Researcher: Which surface of the target does this nanobody cover?

Modeller: It covers several strands, the loops beside them and a stretch near the N-terminus of a gamma-glutamylcyclotransferase AIG2-like domain-containing protein from Chloroflexota. All the structures and effects here come from prediction, and real binding may differ.

Researcher: Here are the sequences, each numbered sequentially, with no antibody numbering scheme.

Target: MRRRRAPREWVQHPIFVYGTLRPGQPNYGPFIGYYTVAILPALISGMTLYSLGAYPVMVESKGDSQVRGEVIILHPAAYYRVRLRLDQLEGCAPGEETGLYRRVKRQVKLINSSSEALVWCYLGNPEALAKYPHTPIPEGDWGVYLQEREISAKHD

Starting nanobody: QVQLVESGGGVVQAGGSLRLSCAASGSNVNILLMAWYRQAPGNVRRLVAAIVVADGSKNYEDSVRGRFTISRDNAENTVSLQMNSLKPEDTAIYYCNVVYKPKGSPGMPFSWGQGTQVTVSS

In silico complex, binder last:
Amino acid sequence: MRRRRAPREWVQHPIFVYGTLRPGQPNYGPFIGYYTVAILPALISGMTLYSLGAYPVMVESKGDSQVRGEVIILHPAAYYRVRLRLDQLEGCAPGEETGLYRRVKRQVKLINSSSEALVWCYLGNPEALAKYPHTPIPEGDWGVYLQEREISAKHD
Amino acid sequence: QVQLVESGGGVVQAGGSLRLSCAASGSNVNILLMAWYRQAPGNVRRLVAAIVVADGSKNYEDSVRGRFTISRDNAENTVSLQMNSLKPEDTAIYYCNVVYKPKGSPGMPFSWGQGTQVTVSS
Repeated sequence: MRRRRAPREWVQHPIFVYGTLRPGQPNYGPFIGYYTVAILPALISGMTLYSLGAYPVMVESKGDSQVRGEVIILHPAAYYRVRLRLDQLEGCAPGEETGLYRRVKRQVKLINSSSEALVWCYLGNPEALAKYPHTPIPEGDWGVYLQEREISAKHD
Repeated sequence: QVQLVESGGGVVQAGGSLRLSCAASGSNVNILLMAWYRQAPGNVRRLVAAIVVADGSKNYEDSVRGRFTISRDNAENTVSLQMNSLKPEDTAIYYCNVVYKPKGSPGMPFSWGQGTQVTVSS
């Protein structure tokens, strides 16, 4: 039985990144950077961000909390290949699921244009997150969180 | 839906200049990104330059940085590519591309222009 191909459409939902895949973070270059056409600053609402030390997990919440990230517009010819590689990285590939993340479509607000966009993102499963030590990031911004840790480390 | 009309291609000697233009039109759309790509014979289509409409930020392929300038006319939804110090390696079909947000639609579709030939002779 042939594997189902993704639909050929002029609509490629871009990817919202909030953690190690953000520009300037360790996984951006290897997985995304060569294929980036544009980076659009964005906020996603109704989400809470947690640190697991080396990387964050974003989970849905009932409040108005926001998480800061970027919408990455990818080269159209690389889009599906990149998404497959990101699914593998995030443990969402078929037969390789880790259960920590799932890839879902969500609305984000584009900071610079007052628009909303439907995007793919890697959302944490709350029950899976509960199995790991994790720390809230109240600011909802992984970049800010890392800067604060860098300052604290200098005092130690 | 966005319609794209490209112009400005042609034949030029190495070291010369050309200016490409692309006018975007469409009702009930918000254009988010305008870009130029190129495709040389036997190669895949590759990004040349992109400009984000809302903040003017720009992205250039390494081989054109310093020689090519992307710009947008705010009044006309027109993107231009000023190409200076042209080399034979710049010979390609150049395609305009826009990413846009239709009013009331969930996606961020994109449209391609028909392409315009640029030929740089030595």

Each mutant is compared with the template, meaning the best design so far. What does N30E do in CDR1?

Modeller: It is predicted to strengthen binding, and becomes the template. Glu30 hydrogen-bonds to the target's Ser115, as asparagine does, and binder Leu32 gains a contact with target Leu110. The carboxylate may be a better partner for the serine hydroxyl.

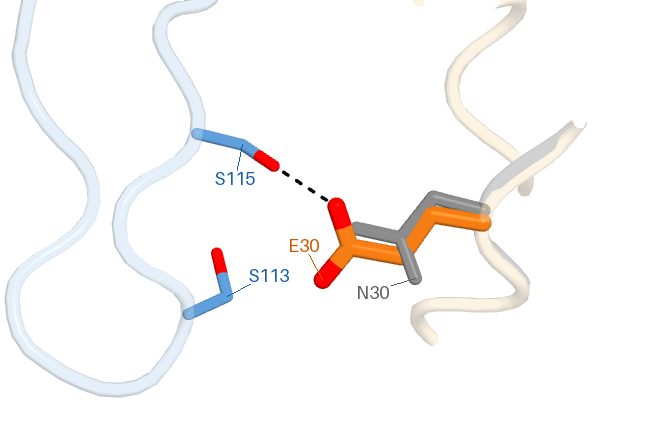
N30E near target Ser113 and Ser115, with the old side chain gray, the new one orange and target residues blue. The close-ups each come from a single predicted structure, whose polar contacts are dashed; the description keeps to bonds found in a majority of the models.

Researcher: What about F110A, in CDR3?

Modeller: Predicted binding is about the same, so Phe110 stays. Its ring rests against target Gln12 and Pro76, whereas alanine only grazes Arg8, Glu9 and Trp10. Binder Lys101 picks up a contact with target Ser115, which may compensate.

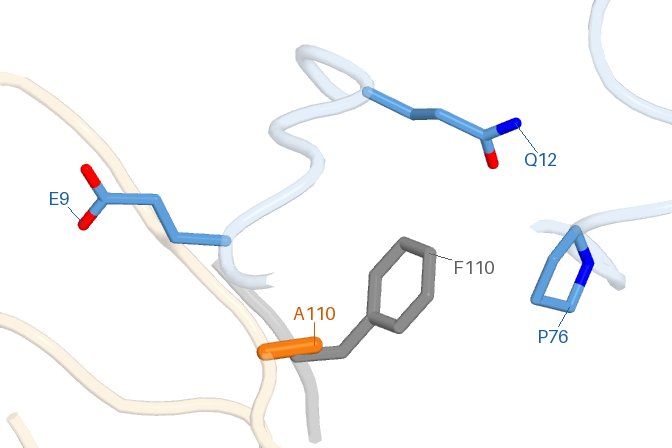
F110A with target Glu9, Gln12 and Pro76.

Researcher: And Y100P, in the same loop?

Modeller: That gives a large predicted loss. Tyr100 has no consistent target contact in this template, yet the mutant cannot be placed reliably on the target. Proline restricts the backbone and removes its amide hydrogen, so it may upset the shape of CDR3.

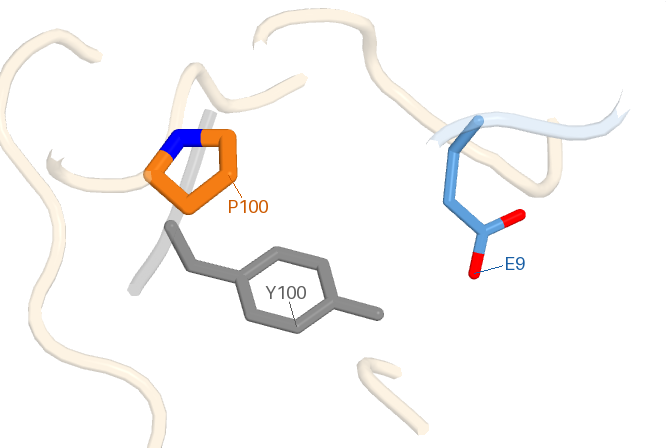
Y100P laid onto the template's pose, near target Glu9.

Researcher: How does N59S fare in CDR2?

Modeller: It is predicted to bind more weakly. Asn59 hydrogen-bonds to the backbone of target Thr36 and Val37, while the shorter serine reaches only Val37. Losing the Thr36 bond is a plausible cause, and asparagine stays.

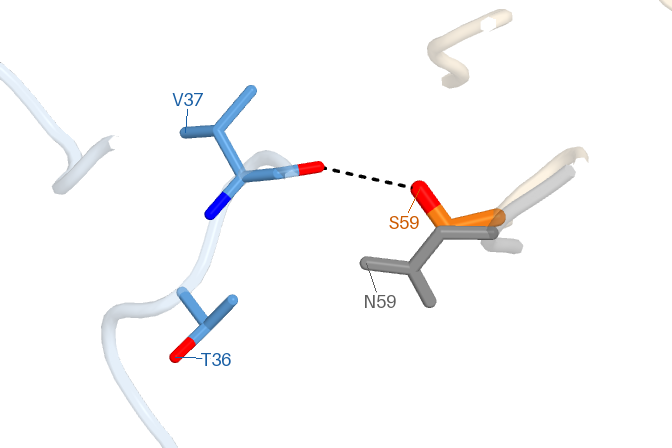
N59S beside target Thr36 and Val37.

Researcher: What happens with L33V, in CDR1?

Modeller: It is predicted to stabilize the complex greatly, and joins N30E in the template. Leucine touches target Ala38 and Ile73, and valine keeps only Ala38. However, binder Ala50 now meets target Val37, and binder Val99 takes over the contact with Ile73. The smaller side chain probably lets its neighbours settle onto this hydrophobic patch.

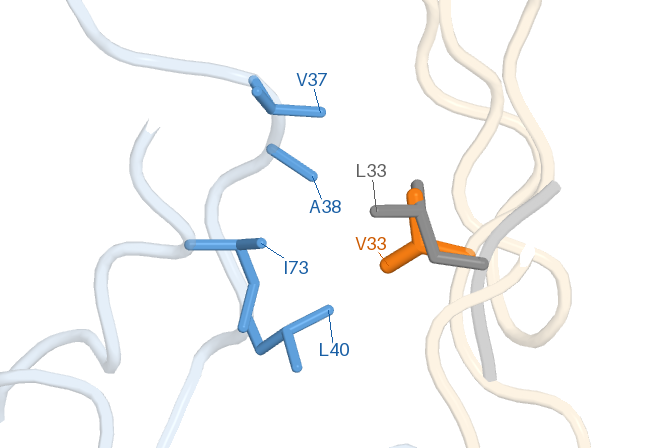
L33V among target Val37, Ala38, Leu40 and Ile73.

Researcher: What does G107I do in CDR3?

Modeller: It is expected to enhance affinity, and is carried forward. Glycine hardly reaches target Val11, while isoleucine lies against both Val11 and His13. Binder Pro106 also gains contacts with target Gln107 and Ala117, and binder Trp112 with target Pro76. The branched side chain likely covers surface that glycine leaves bare, and may steady the loop.

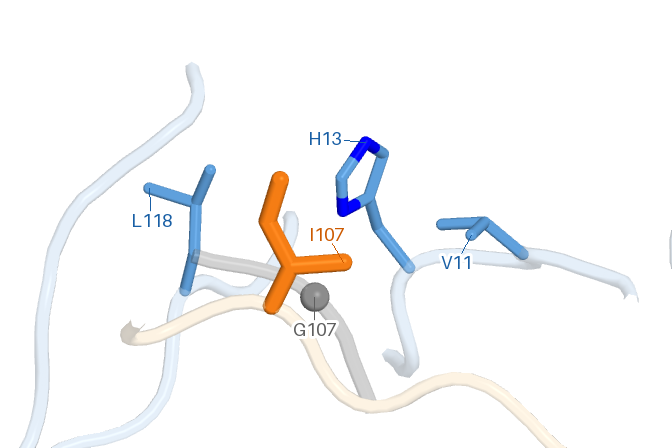
G107I with target Val11, His13 and Leu118.

Researcher: And A50L, in CDR2?

Modeller: This replacement is predicted to destabilize the complex severely. Ala50 sits against target Val37, and with leucine no dependable binding arrangement emerges. There is probably too little room for a larger side chain, so alanine remains.

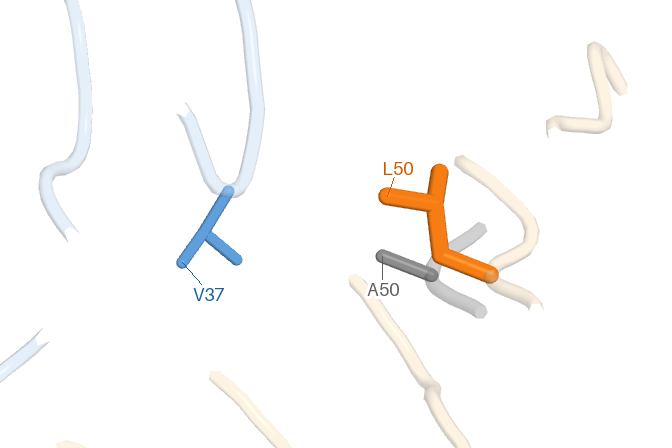
A50L next to target Val37.

Researcher: What about S111F, in CDR3?

Modeller: Expected affinity hardly moves, and the template is unchanged. Serine brushes target Arg8 and Glu9, and phenylalanine lies more fully against them. Nearby contacts are traded: binder Phe110 exchanges target Gln12 for Ile73, binder Trp112 leaves Pro76 for a backbone hydrogen bond to Arg8, and binder Pro109 reaches Val11. These shifts appear to cancel.

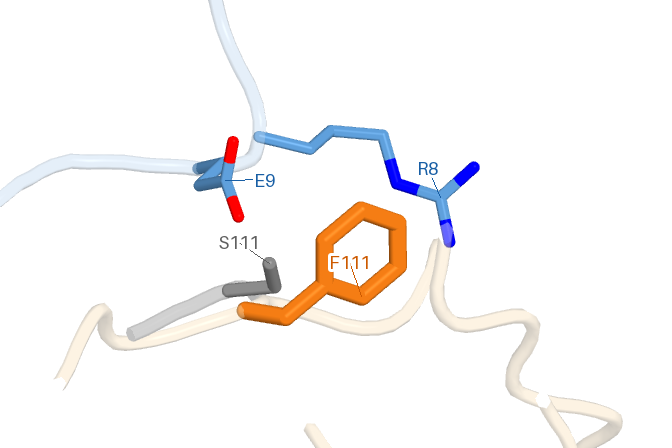
S111F beside target Arg8 and Glu9.

Researcher: How does V99P compare, also in CDR3?

Modeller: It is predicted to weaken binding, so Val99 stays. Both residues touch target Ile73, but binder Tyr100 loses the hydrogen bond and packing it has with target Glu9 in this template. Binder Met108 also moves from target Ala117 to Ile73. Proline seems to disturb the loop while preserving the local contact.

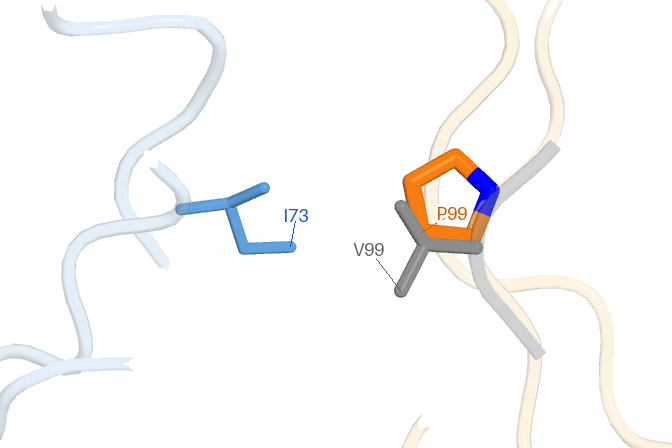
V99P against target Ile73.

Researcher: What comes of D55M, in CDR2?

Modeller: There is no clear predicted gain or loss, and Asp55 is kept. Aspartate hydrogen-bonds to target Asn112, whereas methionine leans on Asn112 and Pro41. The added packing may be worth about as much as the polar bond.

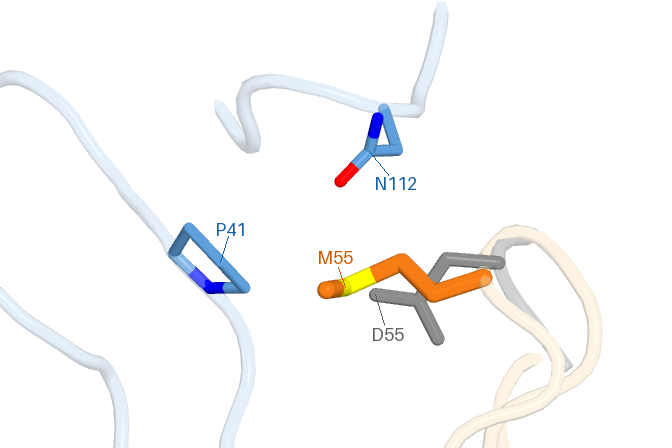
D55M with target Pro41 and Asn112.

Researcher: And V33E, back in CDR1?

Modeller: That mutant is predicted to bind far more weakly. Val33 rests on target Ala38, while the glutamate version has no trustworthy placement. A longer, charged side chain would be costly to bury among these hydrophobic residues, which likely explains it. Valine stays.

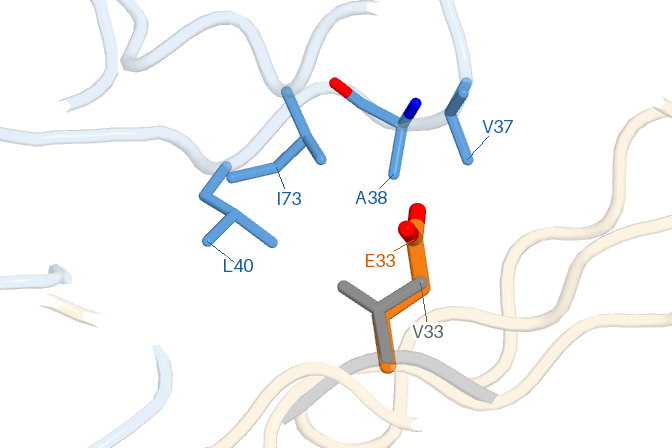
V33E laid onto the template's pose, among target Val37, Ala38, Leu40 and Ile73.

Researcher: What does P106R do in CDR3?

Modeller: It leaves predicted binding much as it is, and is not adopted. Like proline, arginine touches target Gln107, Ala117 and Leu118 and keeps the backbone-to-backbone hydrogen bond with Leu118. It adds a hydrogen bond to Gln107, but such a bond may gain little if it competes with water.

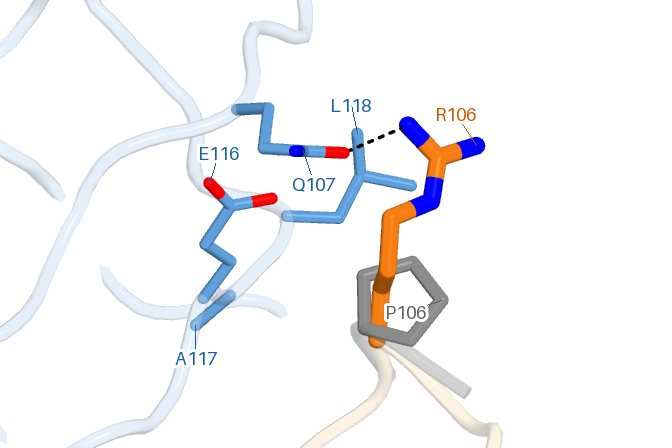
P106R with target Gln107, Glu116, Ala117 and Leu118.

Researcher: What about S111E, in that loop too?

Modeller: Predicted affinity is essentially unchanged, so serine remains. Glutamate gives up serine's light touch on target Arg8 and Glu9. Binder Tyr100 also loses Glu9, and binder Phe110 loses its backbone bond to target Trp10. The contacts do not explain why this costs so little.

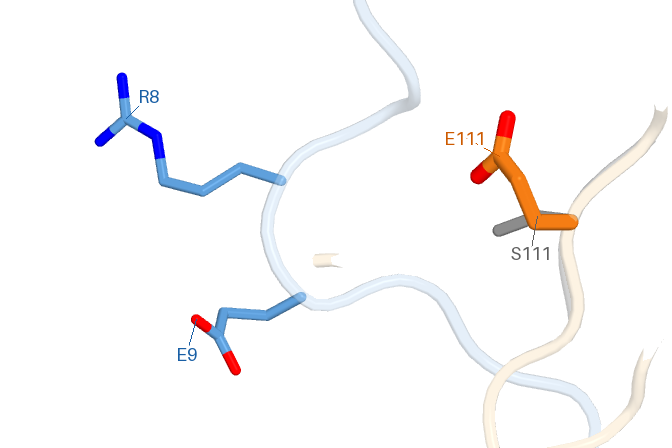
S111E near target Arg8 and Glu9.

Researcher: How does M108I fare in CDR3?

Modeller: It makes no real difference to predicted binding, and Met108 stays. Both side chains nestle against target Pro14 and Ala117, although binder Lys101 loses a hydrogen bond to the backbone of target Glu116. Either hydrophobic shape seems to serve.

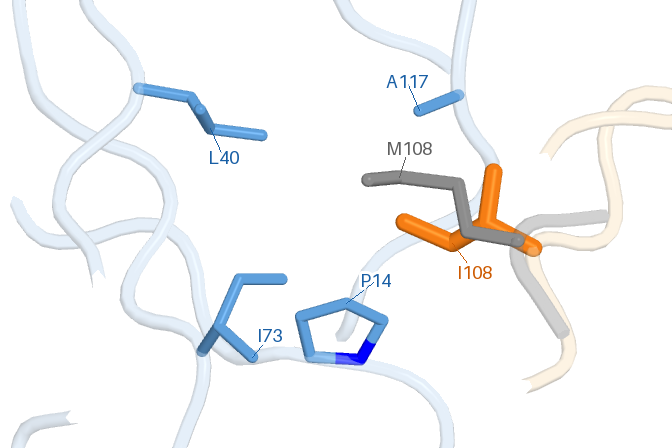
M108I among target Pro14, Leu40, Ile73 and Ala117.

Researcher: And A50D, in CDR2?

Modeller: It is expected to reduce affinity, so Ala50 is retained. Aspartate still touches target Val37, but binder Asn59 loses both bonds to the target backbone and binder Leu32 loses target Leu110. Together with the leucine result, this suggests that extra bulk fits poorly here, and a charge beside valine may add to the cost.

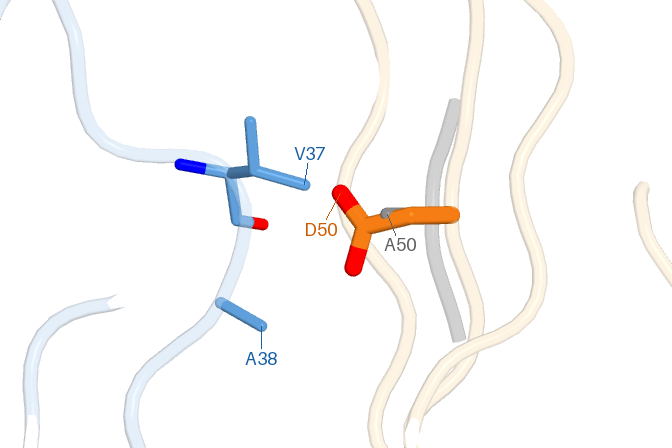
A50D beside target Val37 and Ala38.

Researcher: What does N59Q do, in the same loop?

Modeller: Its predicted binding is level with the template's, which keeps Asn59. Glutamine holds the hydrogen bond to the backbone of target Thr36 and drops the one to Val37. Serine does the reverse and is predicted to weaken binding, so the Thr36 bond, or the amide group itself, may matter more.

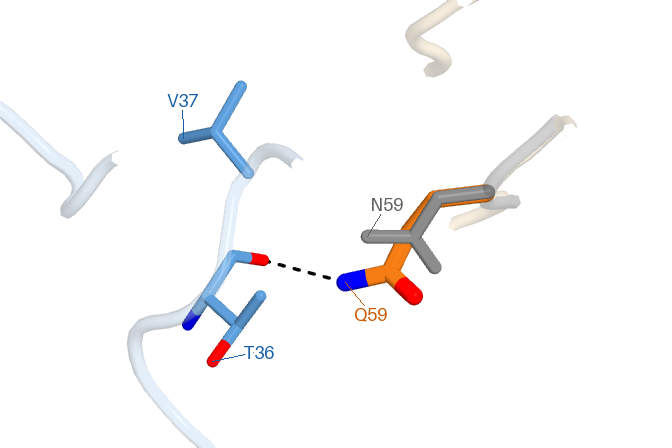
N59Q with target Thr36 and Val37.

Researcher: Which design comes out best overall?

Modeller: The template carrying N30E, L33V and G107I. It is predicted to bind much more tightly than the starting nanobody, and its interface is modelled with confidence.

Its sequence is: QVQLVESGGGVVQAGGSLRLSCAASGSNVEILVMAWYRQAPGNVRRLVAAIVVADGSKNYEDSVRGRFTISRDNAENTVSLQMNSLKPEDTAIYYCNVVYKPKGSPIMPFSWGQGTQVTVSS

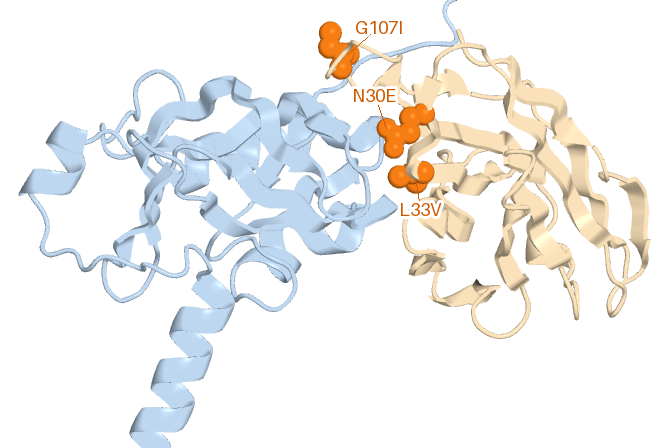
The whole final complex, with the target pale blue, the binder pale orange and side chains that differ from the start as orange spheres.

Researcher: So what does this target want from a binder?

Modeller: The predictions favor a close fit over the hydrophobic strand patch formed by target Val37, Ala38 and Ile73. On the binder, that means a compact nonpolar residue at 33, with valine preferred to leucine, along with alanine at 50 and valine at 99.

Around that patch, they favor glutamate at binder position 30 facing target Ser115, and an amide side chain at 59 reaching the backbone of target Thr36. In CDR3, isoleucine at 107 suits target Val11 and His13, and methionine or isoleucine at 108 suits Pro14 and Ala117. Binder framework residues Tyr37, Arg45 and Leu47 also contact the target, but no replacement tests them.

Binder positions 55, 106, 110 and 111 tolerate the replacements tried, and extra contacts there bring no predicted gain. The things to avoid are bulk at 50, negative charge at 33 or 50, shortening 59 to serine, and proline at 99 or 100.